# A minibinder for SecB, side chain by side chain

Our target is the preprotein translocase subunit SecB from Companilactobacillus.

Target sequence: MKLNGYSIKDLEYTKEKNRLEKYDSGFQYSPSVGVDFKENKSIVTLKISLKDGSSRFGVKLVIQGQFDISESLSKSGEDAIAEAMFVNGTAILFPYARSVISMITGLDSSSTVLLPTINTTELWENYSDKSKNNGK

Starting binder sequence: MLVIEANTSRKDGILHIPVEVFMPKEEATEERVERIARMARRPIEYLKRRFFPGEPTPESVRFHFLDN

All the structures and effects we discuss are computed predictions, plausible but never measured.

## The helix and the target's acidic patch

We begin with V3->M/R32->L/R35->T in the binder. V3, on the first strand, only grazes target S32, V33 and G34. On the helix, R32 forms a salt bridge with target E78, and R35 with both E78 and D79.

The modelled interaction gets weaker. M3 rests against target G34, and L32 and T35 still touch the acidic residues, but their salt bridges are gone. Lost charge pairing is a plausible cause, though we cannot separate the substitutions.

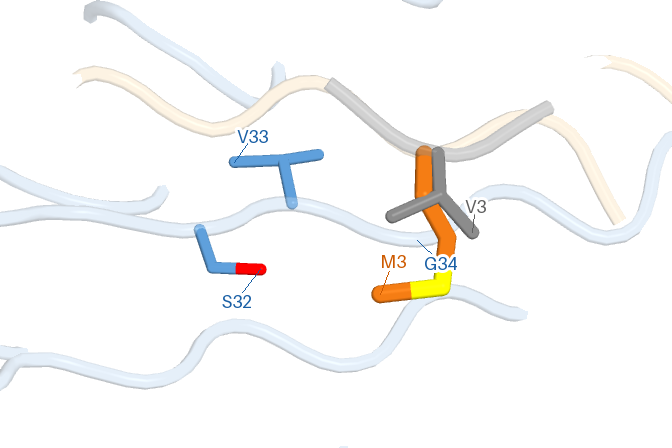
Binder V3->M beside target S32, V33 and G34, with the old side chain gray, the new one orange and target residues blue. Each close-up shows one of several predicted models, with close polar atoms joined by dashes; the text goes by what most predictions agree on, which may be fewer bonds.

Next comes P43->I. This binder proline sits within the helix, against target F86.

The substitution is predicted to boost binding greatly, and we carry it forward in the running best. I43 keeps the F86 contact, while binder N7 and T8 make new hydrogen bonds to target S30 and Y29, and R35 loses its bridge to E78. Isoleucine probably offers the ring a fuller nonpolar surface while restoring the helical backbone hydrogen bond that proline cannot donate.

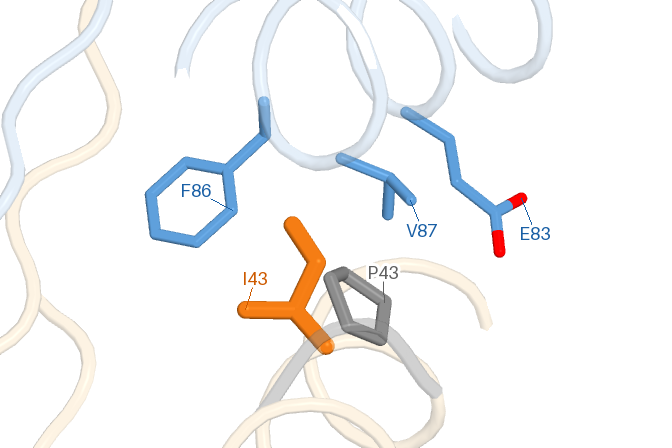
Binder P43->I with target E83, F86 and V87.

On that background, consider R32->N/M39->Y/Y46->W. Along the binder's helix, R32 pairs with target E78, M39 lies against D79 and E83, and Y46 meets V87.

This variant is predicted to bind much more weakly. N32 has no lasting partner, although Y39 hydrogen bonds to the target backbone at A82 and E83, and W46 still meets V87. The missing charge or the bulkier rings could be responsible.

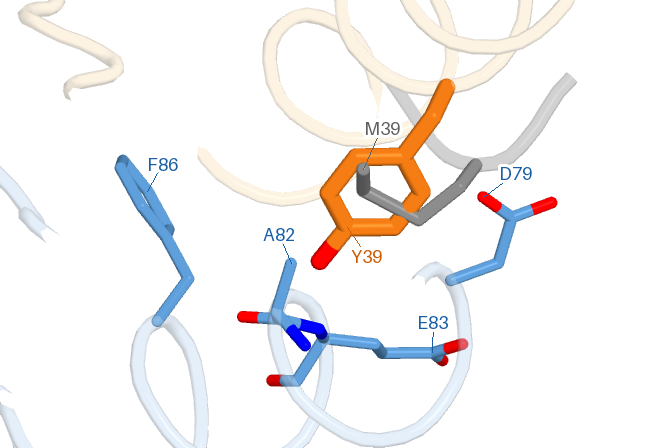
Binder M39->Y with target D79, A82, E83 and F86.

Now take Y46->I alone, replacing the binder ring that leans on target V87.

It is predicted to destabilize the complex severely. I46 hardly reaches V87, which suggests that a short, branched side chain cannot span the gap that tyrosine fills.

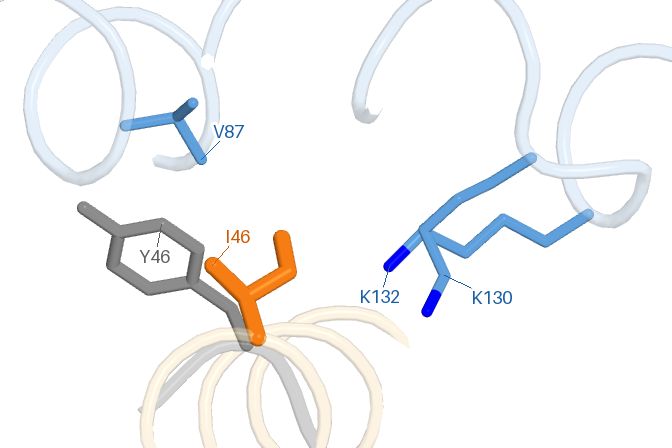
Binder Y46->I with target V87, K130 and K132, the old binder overlaid on the new pose.

L2->M/M39->R/I43->W involves both strand and helix. Binder L2 pairs its backbone with target V35 and touches F37, M39 contacts target D79 and E83, and I43 sits on F86.

The combination is predicted to diminish binding. Yet M2 keeps leucine's contacts, R39 gains a salt bridge to target E83, and W43 hydrogen bonds to E83 while staying on F86. Binder N7 and T8 lose their recently gained bonds, but the contacts give no clear explanation.

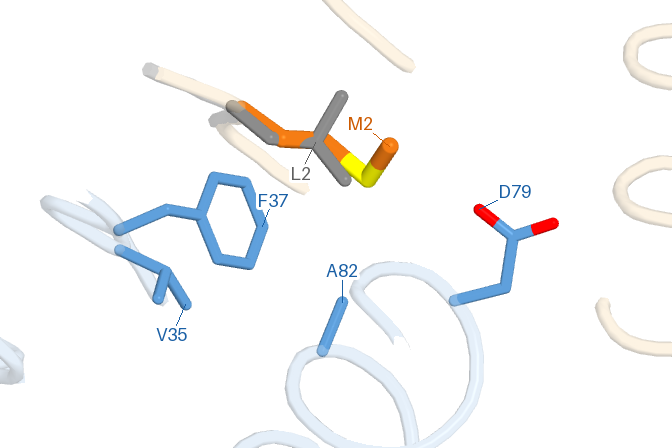
Binder L2->M with target V35, F37, D79 and A82.

## The strands and the far end of the helix

At the binder's N-terminus we have M1->A/L2->Q/I4->A. M1 only brushes target V35 and F37. L2 and I4 pair their backbones with target V35 and V33, and their side chains meet F37 and F86.

The predicted effect is highly damaging, and the binder can no longer be placed reliably. We might infer that strand pairing needs support from nonpolar side chains.

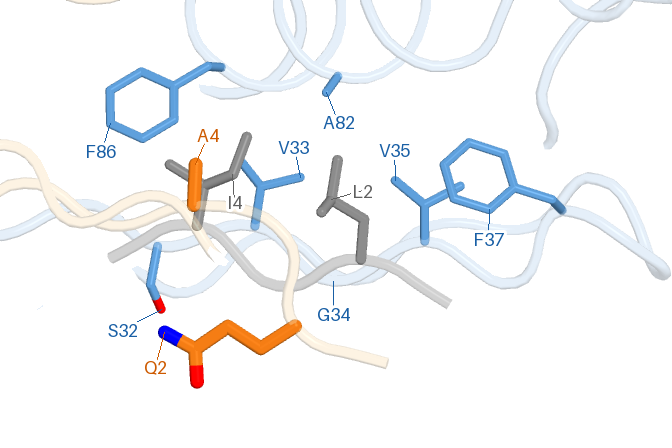
Binder L2->Q/I4->A with target S32 through V35, F37, A82 and F86.

What about F51->K? At the end of the binder's helix, F51 nestles among target F27, Y29 and F94.

The modelled interaction gets far weaker. Of those partners, K51 retains only Y29. A flexible, charged side chain is probably a poor replacement for a ring in this aromatic cluster.

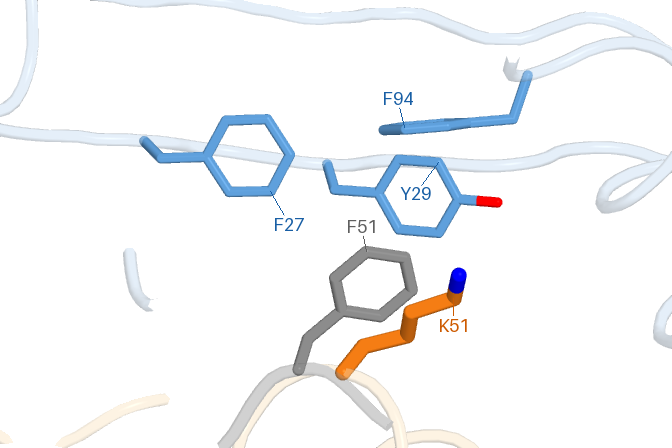
Binder F51->K with target F27, Y29 and F94.

E20->D shortens a side chain on the binder's third strand that has no persistent contact with the target.

It is predicted to be tolerated, with binding essentially unchanged, so we keep the running best and its E20. D20 finds no partner either, which likely explains the indifference. Binder R32 and R35 gain contacts with target E78, to no evident benefit.

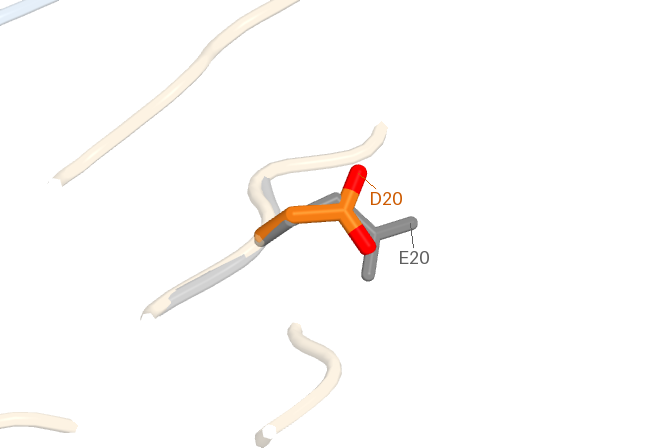
Binder E20->D, with no target residue near enough to draw.

Back on the helix, L47->R replaces a binder leucine lying against target Y29 and F86.

Here we see a prediction of much weaker binding. R47 hydrogen bonds to the Y29 backbone but gives up leucine's packing, and binder F51 loses target F94. The polar bond apparently cannot repay the disruption of this hydrophobic patch.

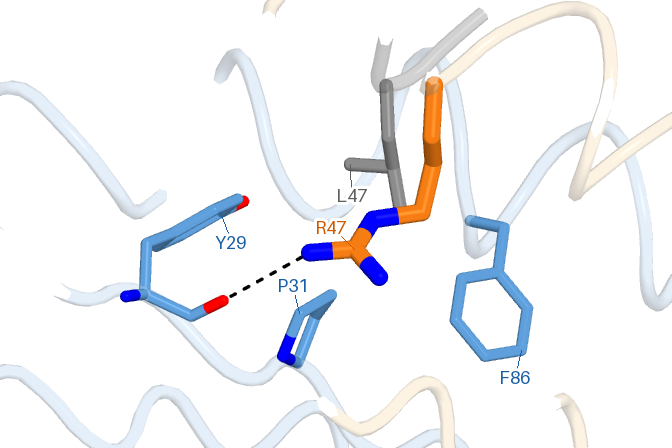
Binder L47->R with target Y29, P31 and F86.

## Along the strand pairing and the helix face

Our next variant is T8->I/R32->K/M39->Y. T8, in a binder loop, hydrogen bonds to the backbone of target Y29. R32 bridges to target E78, and M39 touches D79 and E83.

Together the substitutions are predicted to destabilize the complex greatly. No dependable binding arrangement emerges, so we cannot read new contacts. Losing threonine's hydroxyl may matter, but so may either helix substitution.

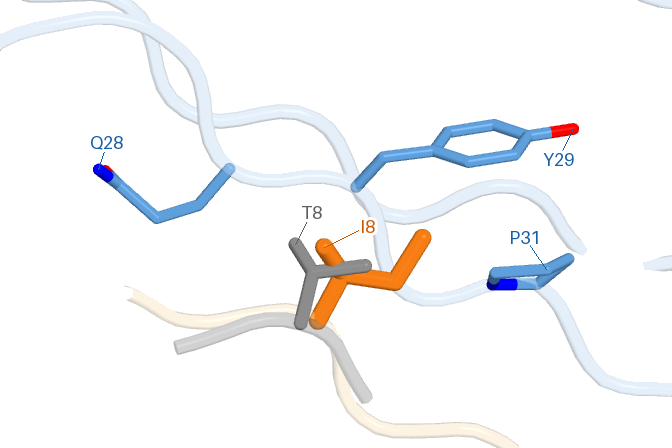
Binder T8->I with target Q28, Y29 and P31, the variant overlaid on the earlier design's pose.

Now consider M1->Y/L2->Y/R50->V. Binder L2 engages target V35 and F37, which M1 merely skims, while R50 on the helix lightly touches target A91 and F94.

This set is predicted to diminish binding sharply. Y2 preserves the backbone pairing but loses target F37, Y1 stays marginal, and V50 has no stable contact. The lost F37 packing is one candidate cause, though it is not isolated.

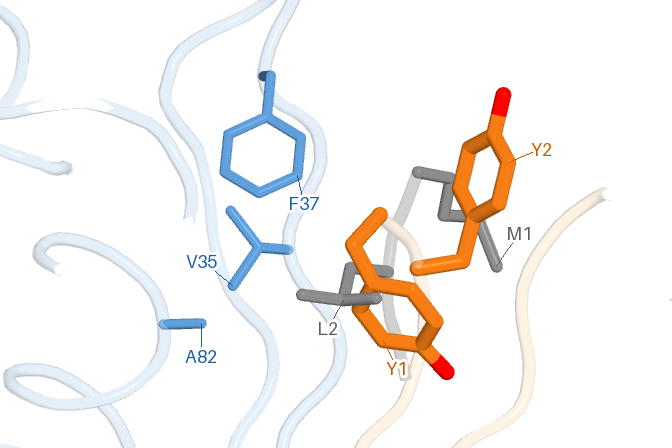
Binder M1->Y/L2->Y with target V35, F37 and A82.

L2->N/I4->G/I43->E changes the binder leucine on target F37 and both isoleucines on target F86.

The modelled interaction becomes much weaker, and the binder's position is left uncertain. Stripping away nonpolar surface is the likely problem. Glycine may also loosen the strand, and glutamate would bring negative charge near target E83.

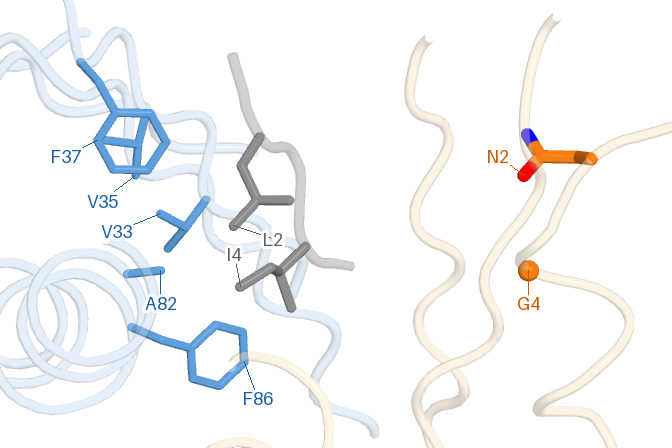
Binder L2->N/I4->G with target V33, V35, F37, A82 and F86, the variant overlaid on the earlier design's pose.

With M1->V/I4->F/R35->Y, we alter the binder's loosely engaged first residue, the strand residue that meets target V33 and F86, and a helix residue resting on target D79.

The variant is predicted to bind far more weakly. Still, V1 touches target D36, F4 retains V33 and F86, and Y35 hydrogen bonds to D79. Binder N7, T8 and I36 lose contacts, so perhaps the rings shift the fit, but the cause is unclear.

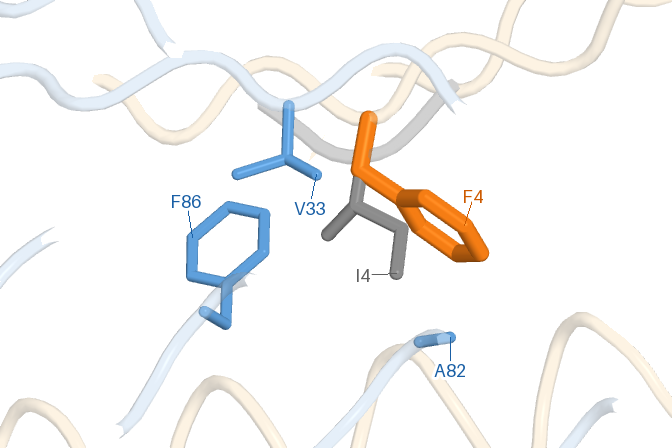
Binder I4->F with target V33, A82 and F86.

Y46->R returns us to the binder tyrosine over target V87.

Arginine is predicted to be very damaging. It does reach V87, but binder T8, I36 and R42 each lose a contact. Since isoleucine also fares badly, as does the variant containing tryptophan, tyrosine's particular size and shape may be what suits this site.

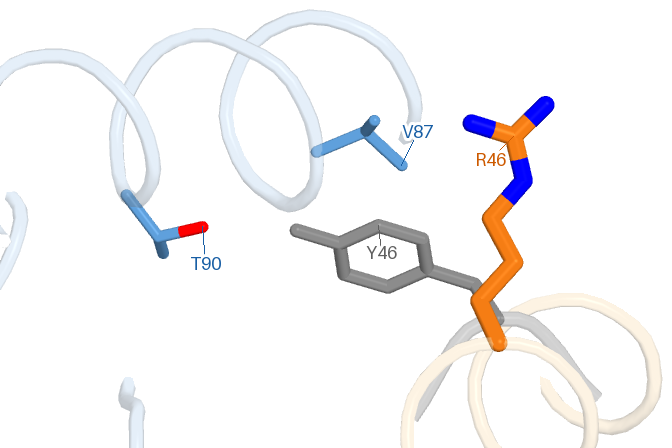
Binder Y46->R with target V87 and T90.

Then we have A6->Y/R35->H/R42->Y. Binder A6 pairs its backbone with target P31 and tucks against P31 and F86. R35 touches target D79, and R42 forms a salt bridge with E83.

The complex is predicted to be strongly destabilized, with no trustworthy placement of the binder. Tyrosine may not fit in alanine's space, although the loss of the arginines could also contribute.

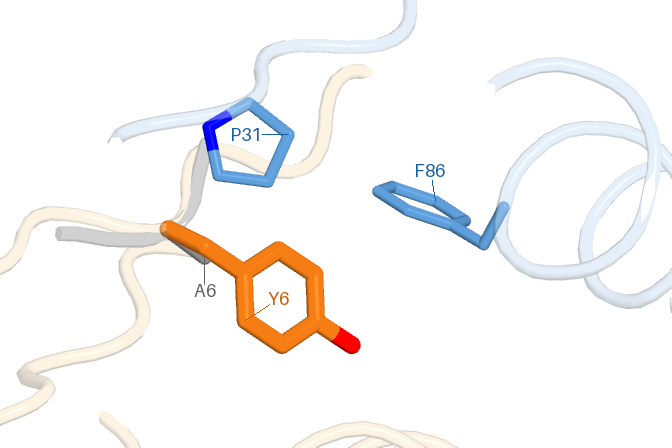
Binder A6->Y with target P31 and F86.

In V3->Q/M39->Y/F51->W, the binder's V3 starts out grazing target S32 through G34, M39 lies on target D79 and E83, and F51 sits among F27, Y29 and F94.

Predicted binding diminishes greatly. Q3 adds a hydrogen bond to target S32, and both new rings keep their predecessors' partners, so these contacts do not explain the drop. Every variant with Y39 fares poorly, but none tests it alone.

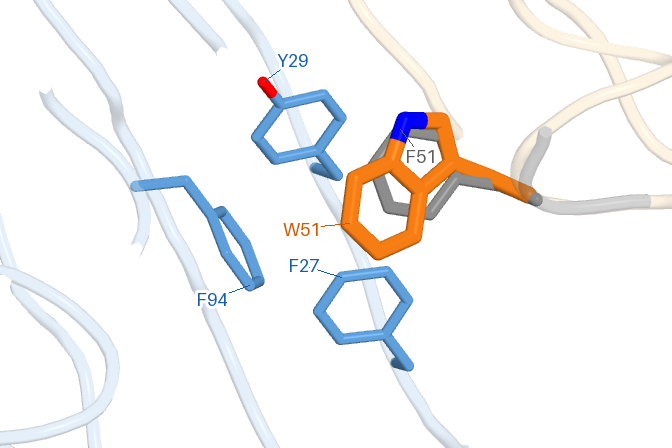
Binder F51->W with target F27, Y29 and F94.

## The middle of the helix and the fourth strand

We turn to M39->L/T57->V/P58->S. Binder M39 contacts target D79 and E83, whereas T57 and P58, on the fourth strand, have no regular target partners.

This variant is predicted to bind more tightly, and all its substitutions enter the running best. L39 keeps methionine's partners, and V57 and S58 stay off the interface. Binder T8 gains hydrogen bonds to target Q28 and S30 as its backbone pairing with Y29 lapses. Leucine may fit more snugly, or the strand changes may help the fold; we cannot assign the credit.

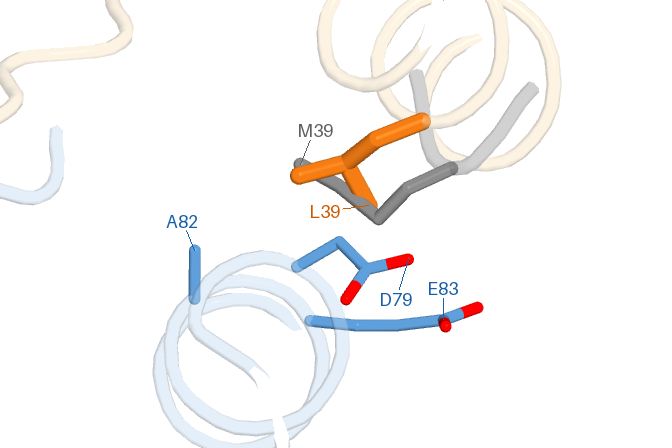
Binder M39->L with target D79, A82 and E83.

From there, E59->I changes another residue on the binder's fourth strand with no sustained target contact.

The modelled interaction gets weaker, so E59 stays. I59 does not engage the target either, yet binder R10 loses a hydrogen bond to target S25, and L39 loses D79. The effect is presumably indirect.

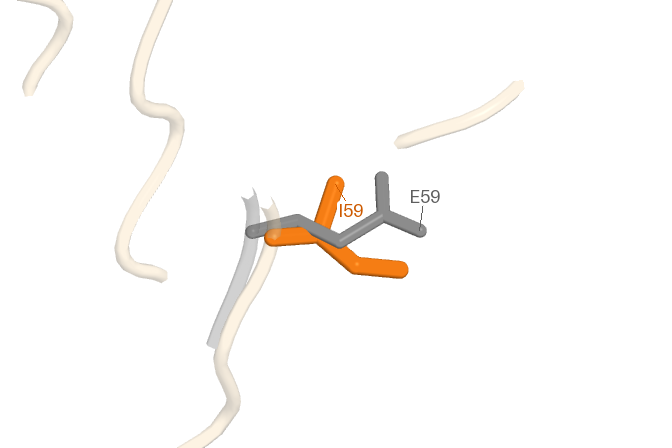
Binder E59->I, with no target residue near enough to draw.

## The whole interface

The best design overall carries M39->L/P43->I/T57->V/P58->S. It is predicted to bind much more tightly than the starting binder, and its interface is modelled with confidence.

Final binder sequence: MLVIEANTSRKDGILHIPVEVFMPKEEATEERVERIARLARRIIEYLKRRFFPGEPVSESVRFHFLDN

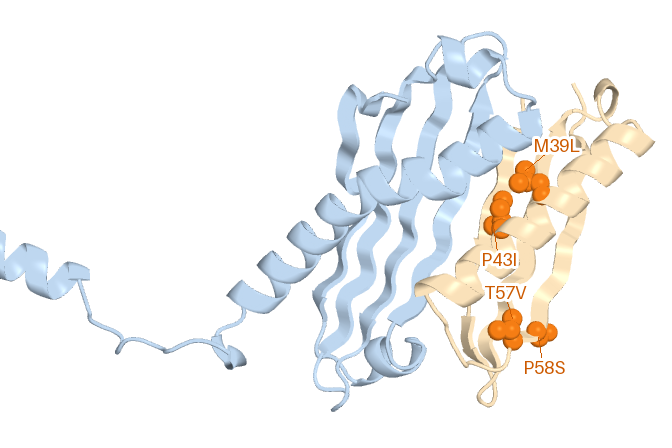
The final complex, with the target pale blue, the binder pale orange and side chains that differ from the start as orange spheres.

So what does SecB want from a binder? The predictions favor a strand whose positions 2, 4 and 6 pair with the backbone of target V35, V33 and P31. They favor medium-sized aliphatic side chains at 2 and 4, against target F37 and F86, and a small one at 6, though these preferences come from combined substitutions. Just beyond, binder T8 and R10 supply hydrogen bonds to the target stretch from D24 to S30.

The clearest evidence lies on the binder's helix. There the predictions favor isoleucine over proline at 43 against target F86, tyrosine at 46 on V87, leucine at 47 beside Y29, and phenylalanine at 51 among F27, Y29 and F94. Toward the target's acidic E78, D79 and E83, they more tentatively favor binder arginines at 32, 35 and 42, with leucine at 39.

They argue against putting charge into the hydrophobic contacts, shortening position 46, stripping the strand of its nonpolar side chains and, less certainly, adding larger rings where smaller side chains already fit. In these models, an extra hydrogen bond is a poor trade for well-fitted nonpolar packing.